The starting design was a 122-residue nanobody (VHH) modeled against the N-glycosylase/DNA lyase OGG1 of Arabidopsis thaliana, an enzyme that removes oxidized guanine from DNA.

Target sequence: MKRPRPTSQPSISSTVKPPLSPPVTPILKQKLHRTGTPKWFPLKLTHTELTLPLTFPTGQTFRWKKTGAIQYSGTIGPHLVSLRQRPGDDAVSYCVHCSTSPKSAELALLDFLNAEISLAELWSDFSKKDPRFGELARHLRGARVLRQDPLECLIQFLCSSNNNIARITKMVDFVSSLGLHLGDIDGFEFHQFPSLDRLSRVSEEEFRKAGFGYRAKYITGTVNALQAKPGGGNEWLLSLRKVELQEAVAALCTLPGVGPKVAACIALFSLDQHSAIPVDTHVWQIATNYLLPDLAGAKLTPKLHGRVAEAFVSKYGEYAGWAQTLLFIAELPAQKTLLQSFSQPINKLDESAEVNETSCDTLKP

Starting nanobody: QVQLVESGGGLVQPGGSLRLSCAASGFTFSSYEMTWVRQAPGKGPEWIATIGTAGDTMRDDSTKGRFTISRDNAKNTLYLQMTSLKPEDTALYYCAKEGYSDSSDWEPFDYRGPGTQVTVSS

Residues are numbered sequentially along each chain, without an antibody numbering scheme. All structures and effects on binding were computed, and none was tested experimentally.

The nanobody sat against a basic patch of OGG1. Its E33 formed salt bridges with target R167 and R215, its E98 with R167, and its D61 with K170. Framework W47 and CDR2 residues T50 and M58 packed around the target helix carrying R167 and K170, while binder D56 met target R208. In CDR3, S101 lay against target Y214, and W106 against K261, D280 and H305.

## Design 1: D102P/S104D/W106Y

The CDR3 swaps D102P/S104D/W106Y left predicted binding about the same. In a shifted pose, proline rested on target Y218, which D102 had only grazed, and position 104 stayed peripheral. Y106 exchanged the tryptophan's contacts for target L300. Gains and losses may have offset each other, and the starting design remained the current lead.

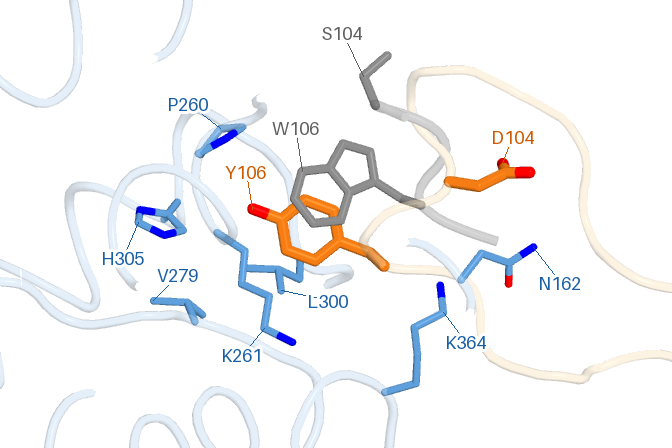
W106Y and S104D near target N162, K261, L300 and H305, with the old binder laid onto the new pose, old side chains gray, new ones orange and target residues blue. Dashes in these pictures mark polar contacts in a single prediction; the discussion ignores those that don't recur across predictions.

## Design 2: S103H

S103H made no appreciable difference to predicted binding and was not kept. Serine had skirted target S161, Y218, V258 and G259, and histidine merely brushed N162, so neither was firmly engaged. The binder moved, gaining framework contacts near the target's C-terminus but losing that of W47 with target K170.

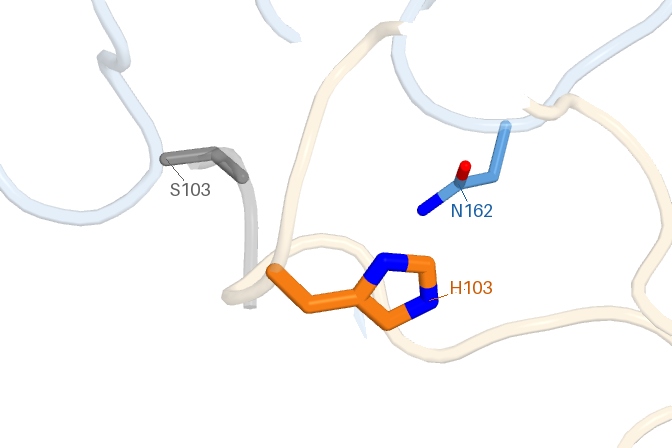
S103H beside target N162.

## Design 3: Y100H/S103F/S104G

Y100H/S103F/S104G was computed to be roughly neutral, leaving the current lead in place. Unlike serine, F103 packed against target L300, T301, P302 and H305, while positions 100 and 104 stayed marginal. The accompanying movement cost binder E33 its contact with target Y214, and W47 its contact with N164, possibly canceling any benefit.

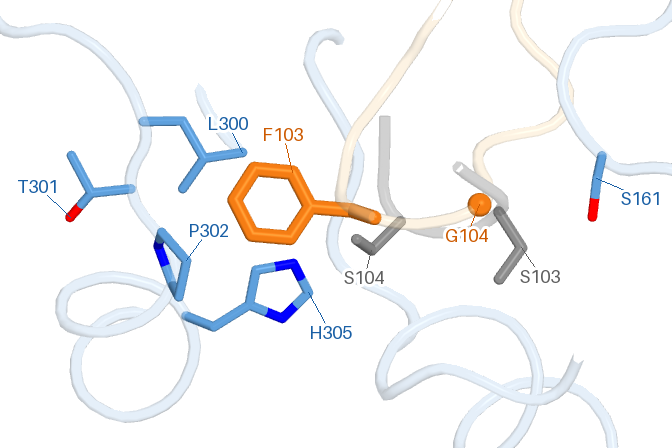
S103F and S104G with target S161, L300, T301, P302 and H305.

## Design 4: F109W

The single swap F109W was predicted to stabilize the complex. Phenylalanine had made only glancing contact with target N162, and tryptophan did likewise with N164. The larger ring may have influenced how CDR3 sat, since the pose changed, but its contacts did not explain the gain. This design became the current lead.

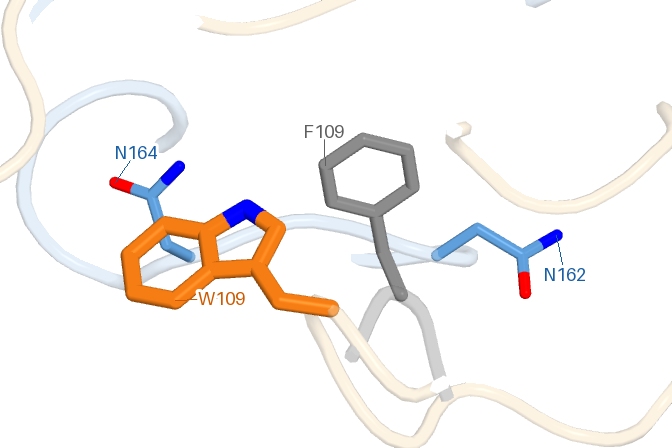
F109W near target N162 and N164.

## Design 5: S103F

With S103F added, the nanobody was predicted to bind more weakly, and the swap was dropped. S103 had no persistent partner in the current lead, whereas phenylalanine reached target P302 and H305. The repositioned binder also gained hydrogen bonds to target G213 and N162. These added contacts left the loss unexplained.

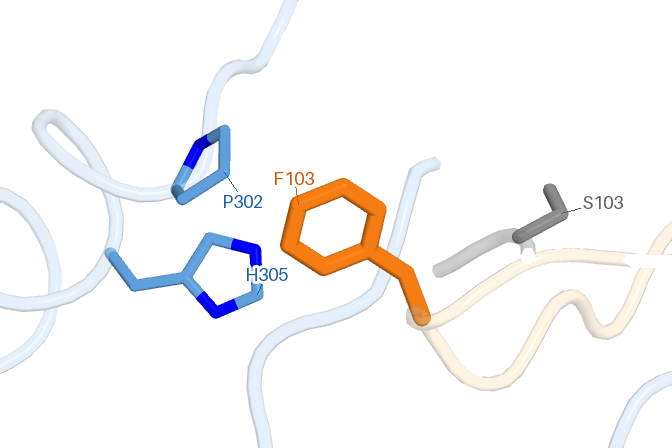
S103F with target P302 and H305.

## Design 6: S103F/W106F

S103F/W106F produced neither a clear predicted gain nor a loss and was not retained. F103 lay along target D280, L300, T301 and P302. Whereas W106 had rested on target D280, F106 settled among the hydrophobic F62, I165, I168 and F328 and hydrogen bonded to D280 through its backbone. Comparison with design 5 suggested that this nonpolar packing, in a new pose, compensated for S103F.

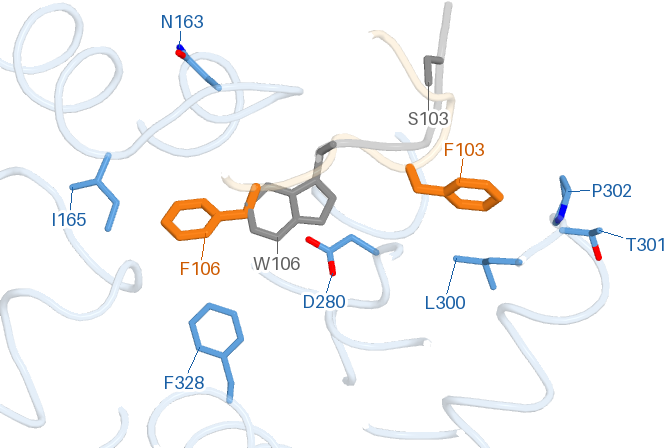
W106F and S103F among target I165, D280, L300, P302 and F328.

## Design 7: S104G

S104G alone was computed to be unfavorable, so S104 stayed. Serine had lacked a stable contact, while glycine formed a main-chain hydrogen bond with target T281 as the binder shifted. Glycine's flexibility can make a loop costlier to order, but the contacts themselves offered no reason for the loss.

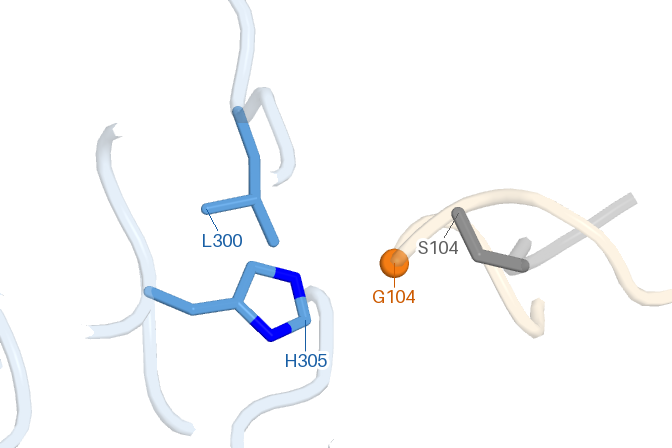
S104G near target L300 and H305.

## Design 8: G99S/W109Y

G99S/W109Y was predicted to destabilize the complex and was discarded. Position 99 remained at the fringe of target N162. Position 109 left target N164 for E357, and the framework met E351 and S352 in the same C-terminal stretch. That polar tail may offer little useful anchorage, although neither swap could be blamed separately.

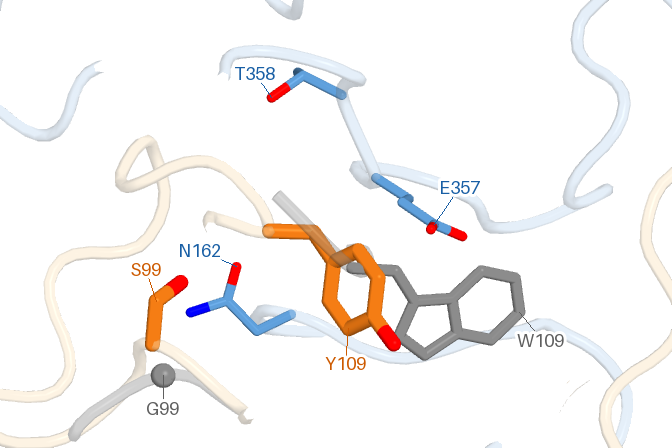
W109Y and G99S with target N162, E357 and T358.

## Design 9: K97R/W106Y/W109F

K97R/W106Y/W109F brought a large predicted loss, and the current lead stood. Neither residue at 97 engaged the target. In an altered pose, Y106 lay on target P260, P302 and H305 instead of D280, and F109 had no lasting contact. Reversing the favorable swap of design 4 plausibly contributed, as might the displacement of position 106.

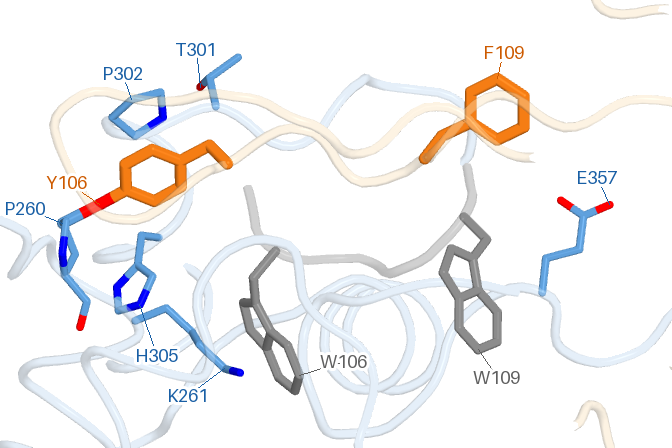
W106Y and W109F with target P260, P302, H305 and E357.

## Design 10: E98Q/S103W/S104G/W109Y

The design carrying E98Q/S103W/S104G/W109Y was predicted to bind more tightly and became the current lead. Binder E98 had by now only grazed target N162, whereas glutamine, whose amide can donate a hydrogen bond, bonded to that residue's backbone. Two previously unengaged positions joined the interface: W103 packed against target P260 and P302, and the G104 backbone bonded to K261. Position 109 stayed loosely beside target N164.

The pose also changed, bringing binder Y100 onto target Y214 and P108 onto N163. No single swap could be credited, but S104G had been unfavorable alone, so its effect may have depended on its neighbors.

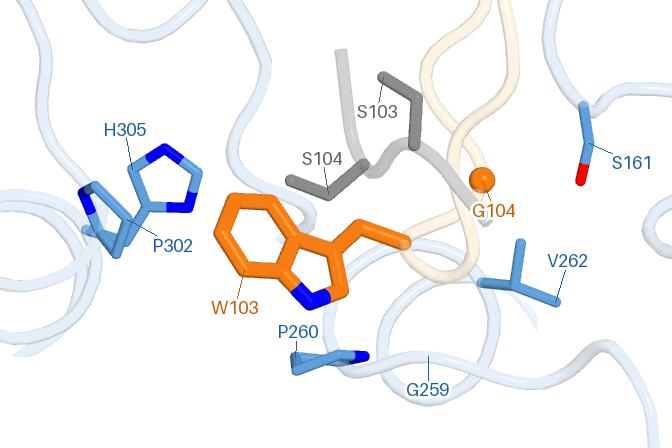
S103W and S104G near target S161, P260, P302 and H305.

## Design 11: Y109F

Predicted binding was essentially unchanged by Y109F, and tyrosine was kept. Without its hydroxyl, the ring moved from the edge of target N164 to V355 and N356. The shifted binder gained other contacts near the target's termini but lost those of D56 with target R208 and P108 with N163, apparently an even trade.

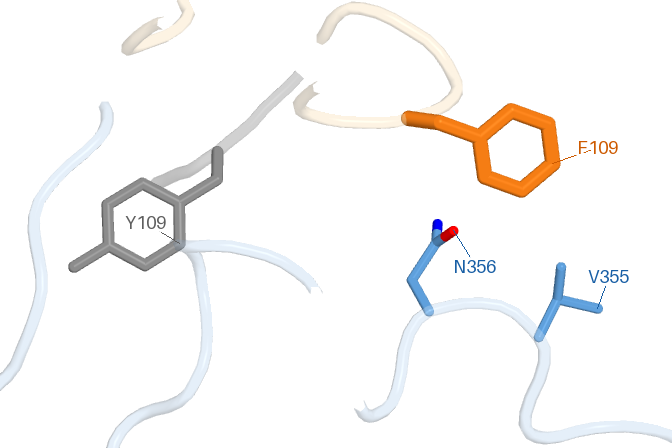
Y109F beside target V355 and N356.

## Design 12: T63V/D102E/W103F

T63V/D102E/W103F was computed to be favorable, and all three swaps were carried forward. Framework position 63 stayed off the interface. E102 gave up the aspartate's hydrogen bond to target Y218, while F103 left P260 to lie along L300, T301, P302 and H305. In the new pose, binder D105 and D56 bonded to the backbones of target T281 and G213, respectively. The gain may have reflected a better seating of the whole loop.

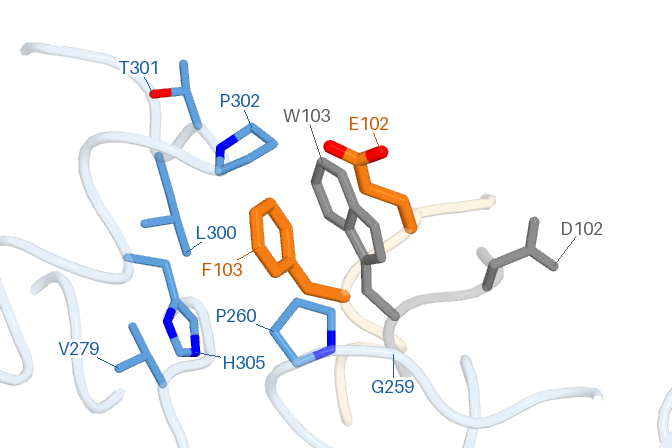
W103F and D102E with target P260, L300, T301, P302 and H305.

## Design 13: A54Y/Y100W/E107S/Y109Q

A54Y/Y100W/E107S/Y109Q was predicted to destabilize the complex severely and was rejected. Y54 packed against target R208 and S107 bonded to N162, both replacing faint contacts. However, W100 moved to target N164, abandoning the tyrosine's contacts with Y214 and Y218, and Q109 lost the hydrogen bond to N164 that Y109 made in the current lead. Binder Q98 and S101 also lost their bonds to target N162, suggesting that the rearrangement disrupted a useful polar network.

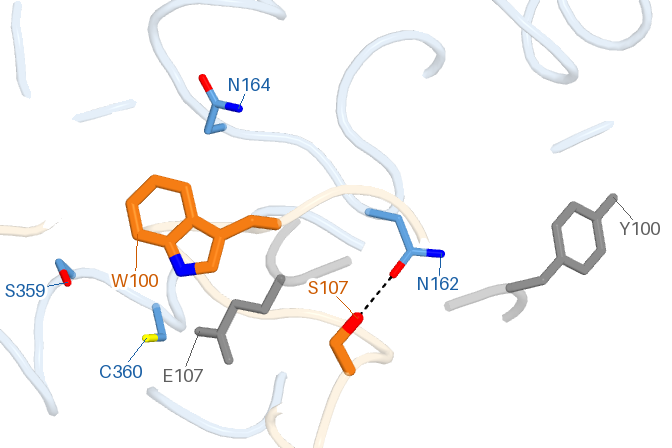
Y100W and E107S near target N162, N164, S359 and C360.

## Design 14: R59Y/K97R/Y100Q/W106Y/Y109F

A predicted gain followed R59Y/K97R/Y100Q/W106Y/Y109F, making this design the current lead. Position 59 stayed marginal, 97 made no contact, and Q100 relinquished target Y214 and Y218. W106 had by then packed among target G59, F62, I165 and F328; Y106 kept F328 and formed backbone hydrogen bonds to D280 and H282. F109 packed against target N164 in place of the tyrosine's hydrogen bond.

The pose held. R97, Y106 and F109 had all featured in the large predicted loss of design 9, so the remodeled loop may have accommodated them differently.

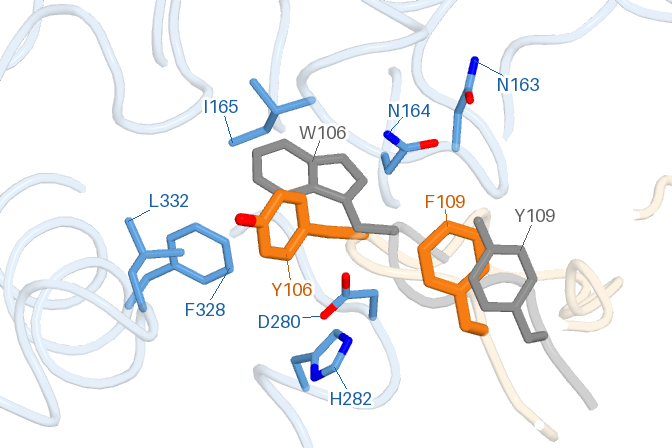
W106Y and Y109F among target N164, I165, D280, H282 and F328.

## Design 15: G52T/V63T

G52T/V63T was predicted to stabilize the complex, and both swaps were kept. Where glycine had made no stable contact, T52 in CDR2 lay against target G211 and G213, whose lack of side chains lets a small branched residue approach closely. With the pose preserved, binder D56 traded its bond to target G213 for packing against R208 and K209. The restored T63 remained off the interface, making T52 the likelier contributor, though it was not tested alone.

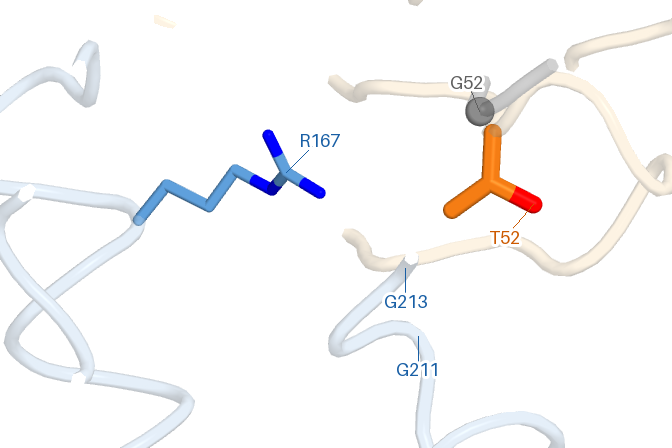
G52T with target R167, G211 and G213.

## The final design and the target's preferences

Design 15 was the best overall. Its interface was modeled with confidence, and it was predicted to bind far more tightly than the start. It differed by G52T/R59Y/K97R/E98Q/Y100Q/D102E/S103F/S104G/W106Y, with positions 63 and 109 back at their original residues.

Final nanobody: QVQLVESGGGLVQPGGSLRLSCAASGFTFSSYEMTWVRQAPGKGPEWIATITTAGDTMYDDSTKGRFTISRDNAKNTLYLQMTSLKPEDTALYYCARQGQSEFGDYEPFDYRGPGTQVTVSS

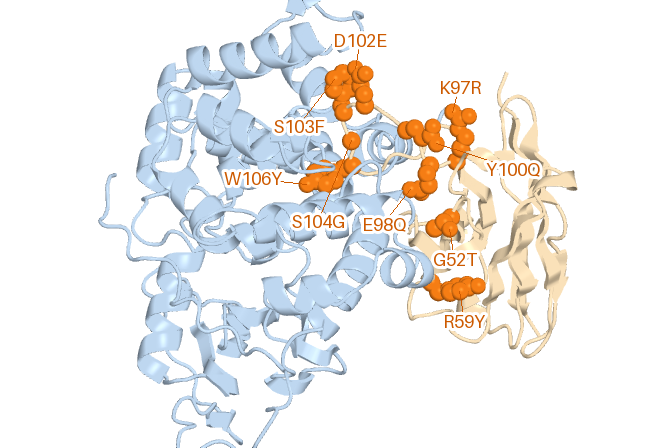
The whole final complex, with the target pale blue, the binder pale orange and side chains that differ from the start as orange spheres.

The predictions favored a binder that joined an acidic anchor to a closely fitted CDR3. The anchor, never itself varied, placed binder E33 against target R167 and R215 and D61 against K170, with W47, T50 and M58 packing alongside. A compact threonine at 52 appeared to suit target G211 and G213.

In CDR3, the favored arrangement had an amide at 98 bonding to the target N162 backbone, phenylalanine at 103 along target L300 to P302, and aromatic rings at 106 and 109 against target F328 and N164, respectively. Main-chain hydrogen bonds from binder S101, G104, D105, Y106 and E107 tied the loop to target N162, N163, K261 and D280.

These features were favored in combination, as S103F and S104G each gave a predicted loss alone. The predictions also argued against swap sets that disrupted the bonds around target N162, and shifts that added contacts with the target's C-terminal tail brought no predicted gain.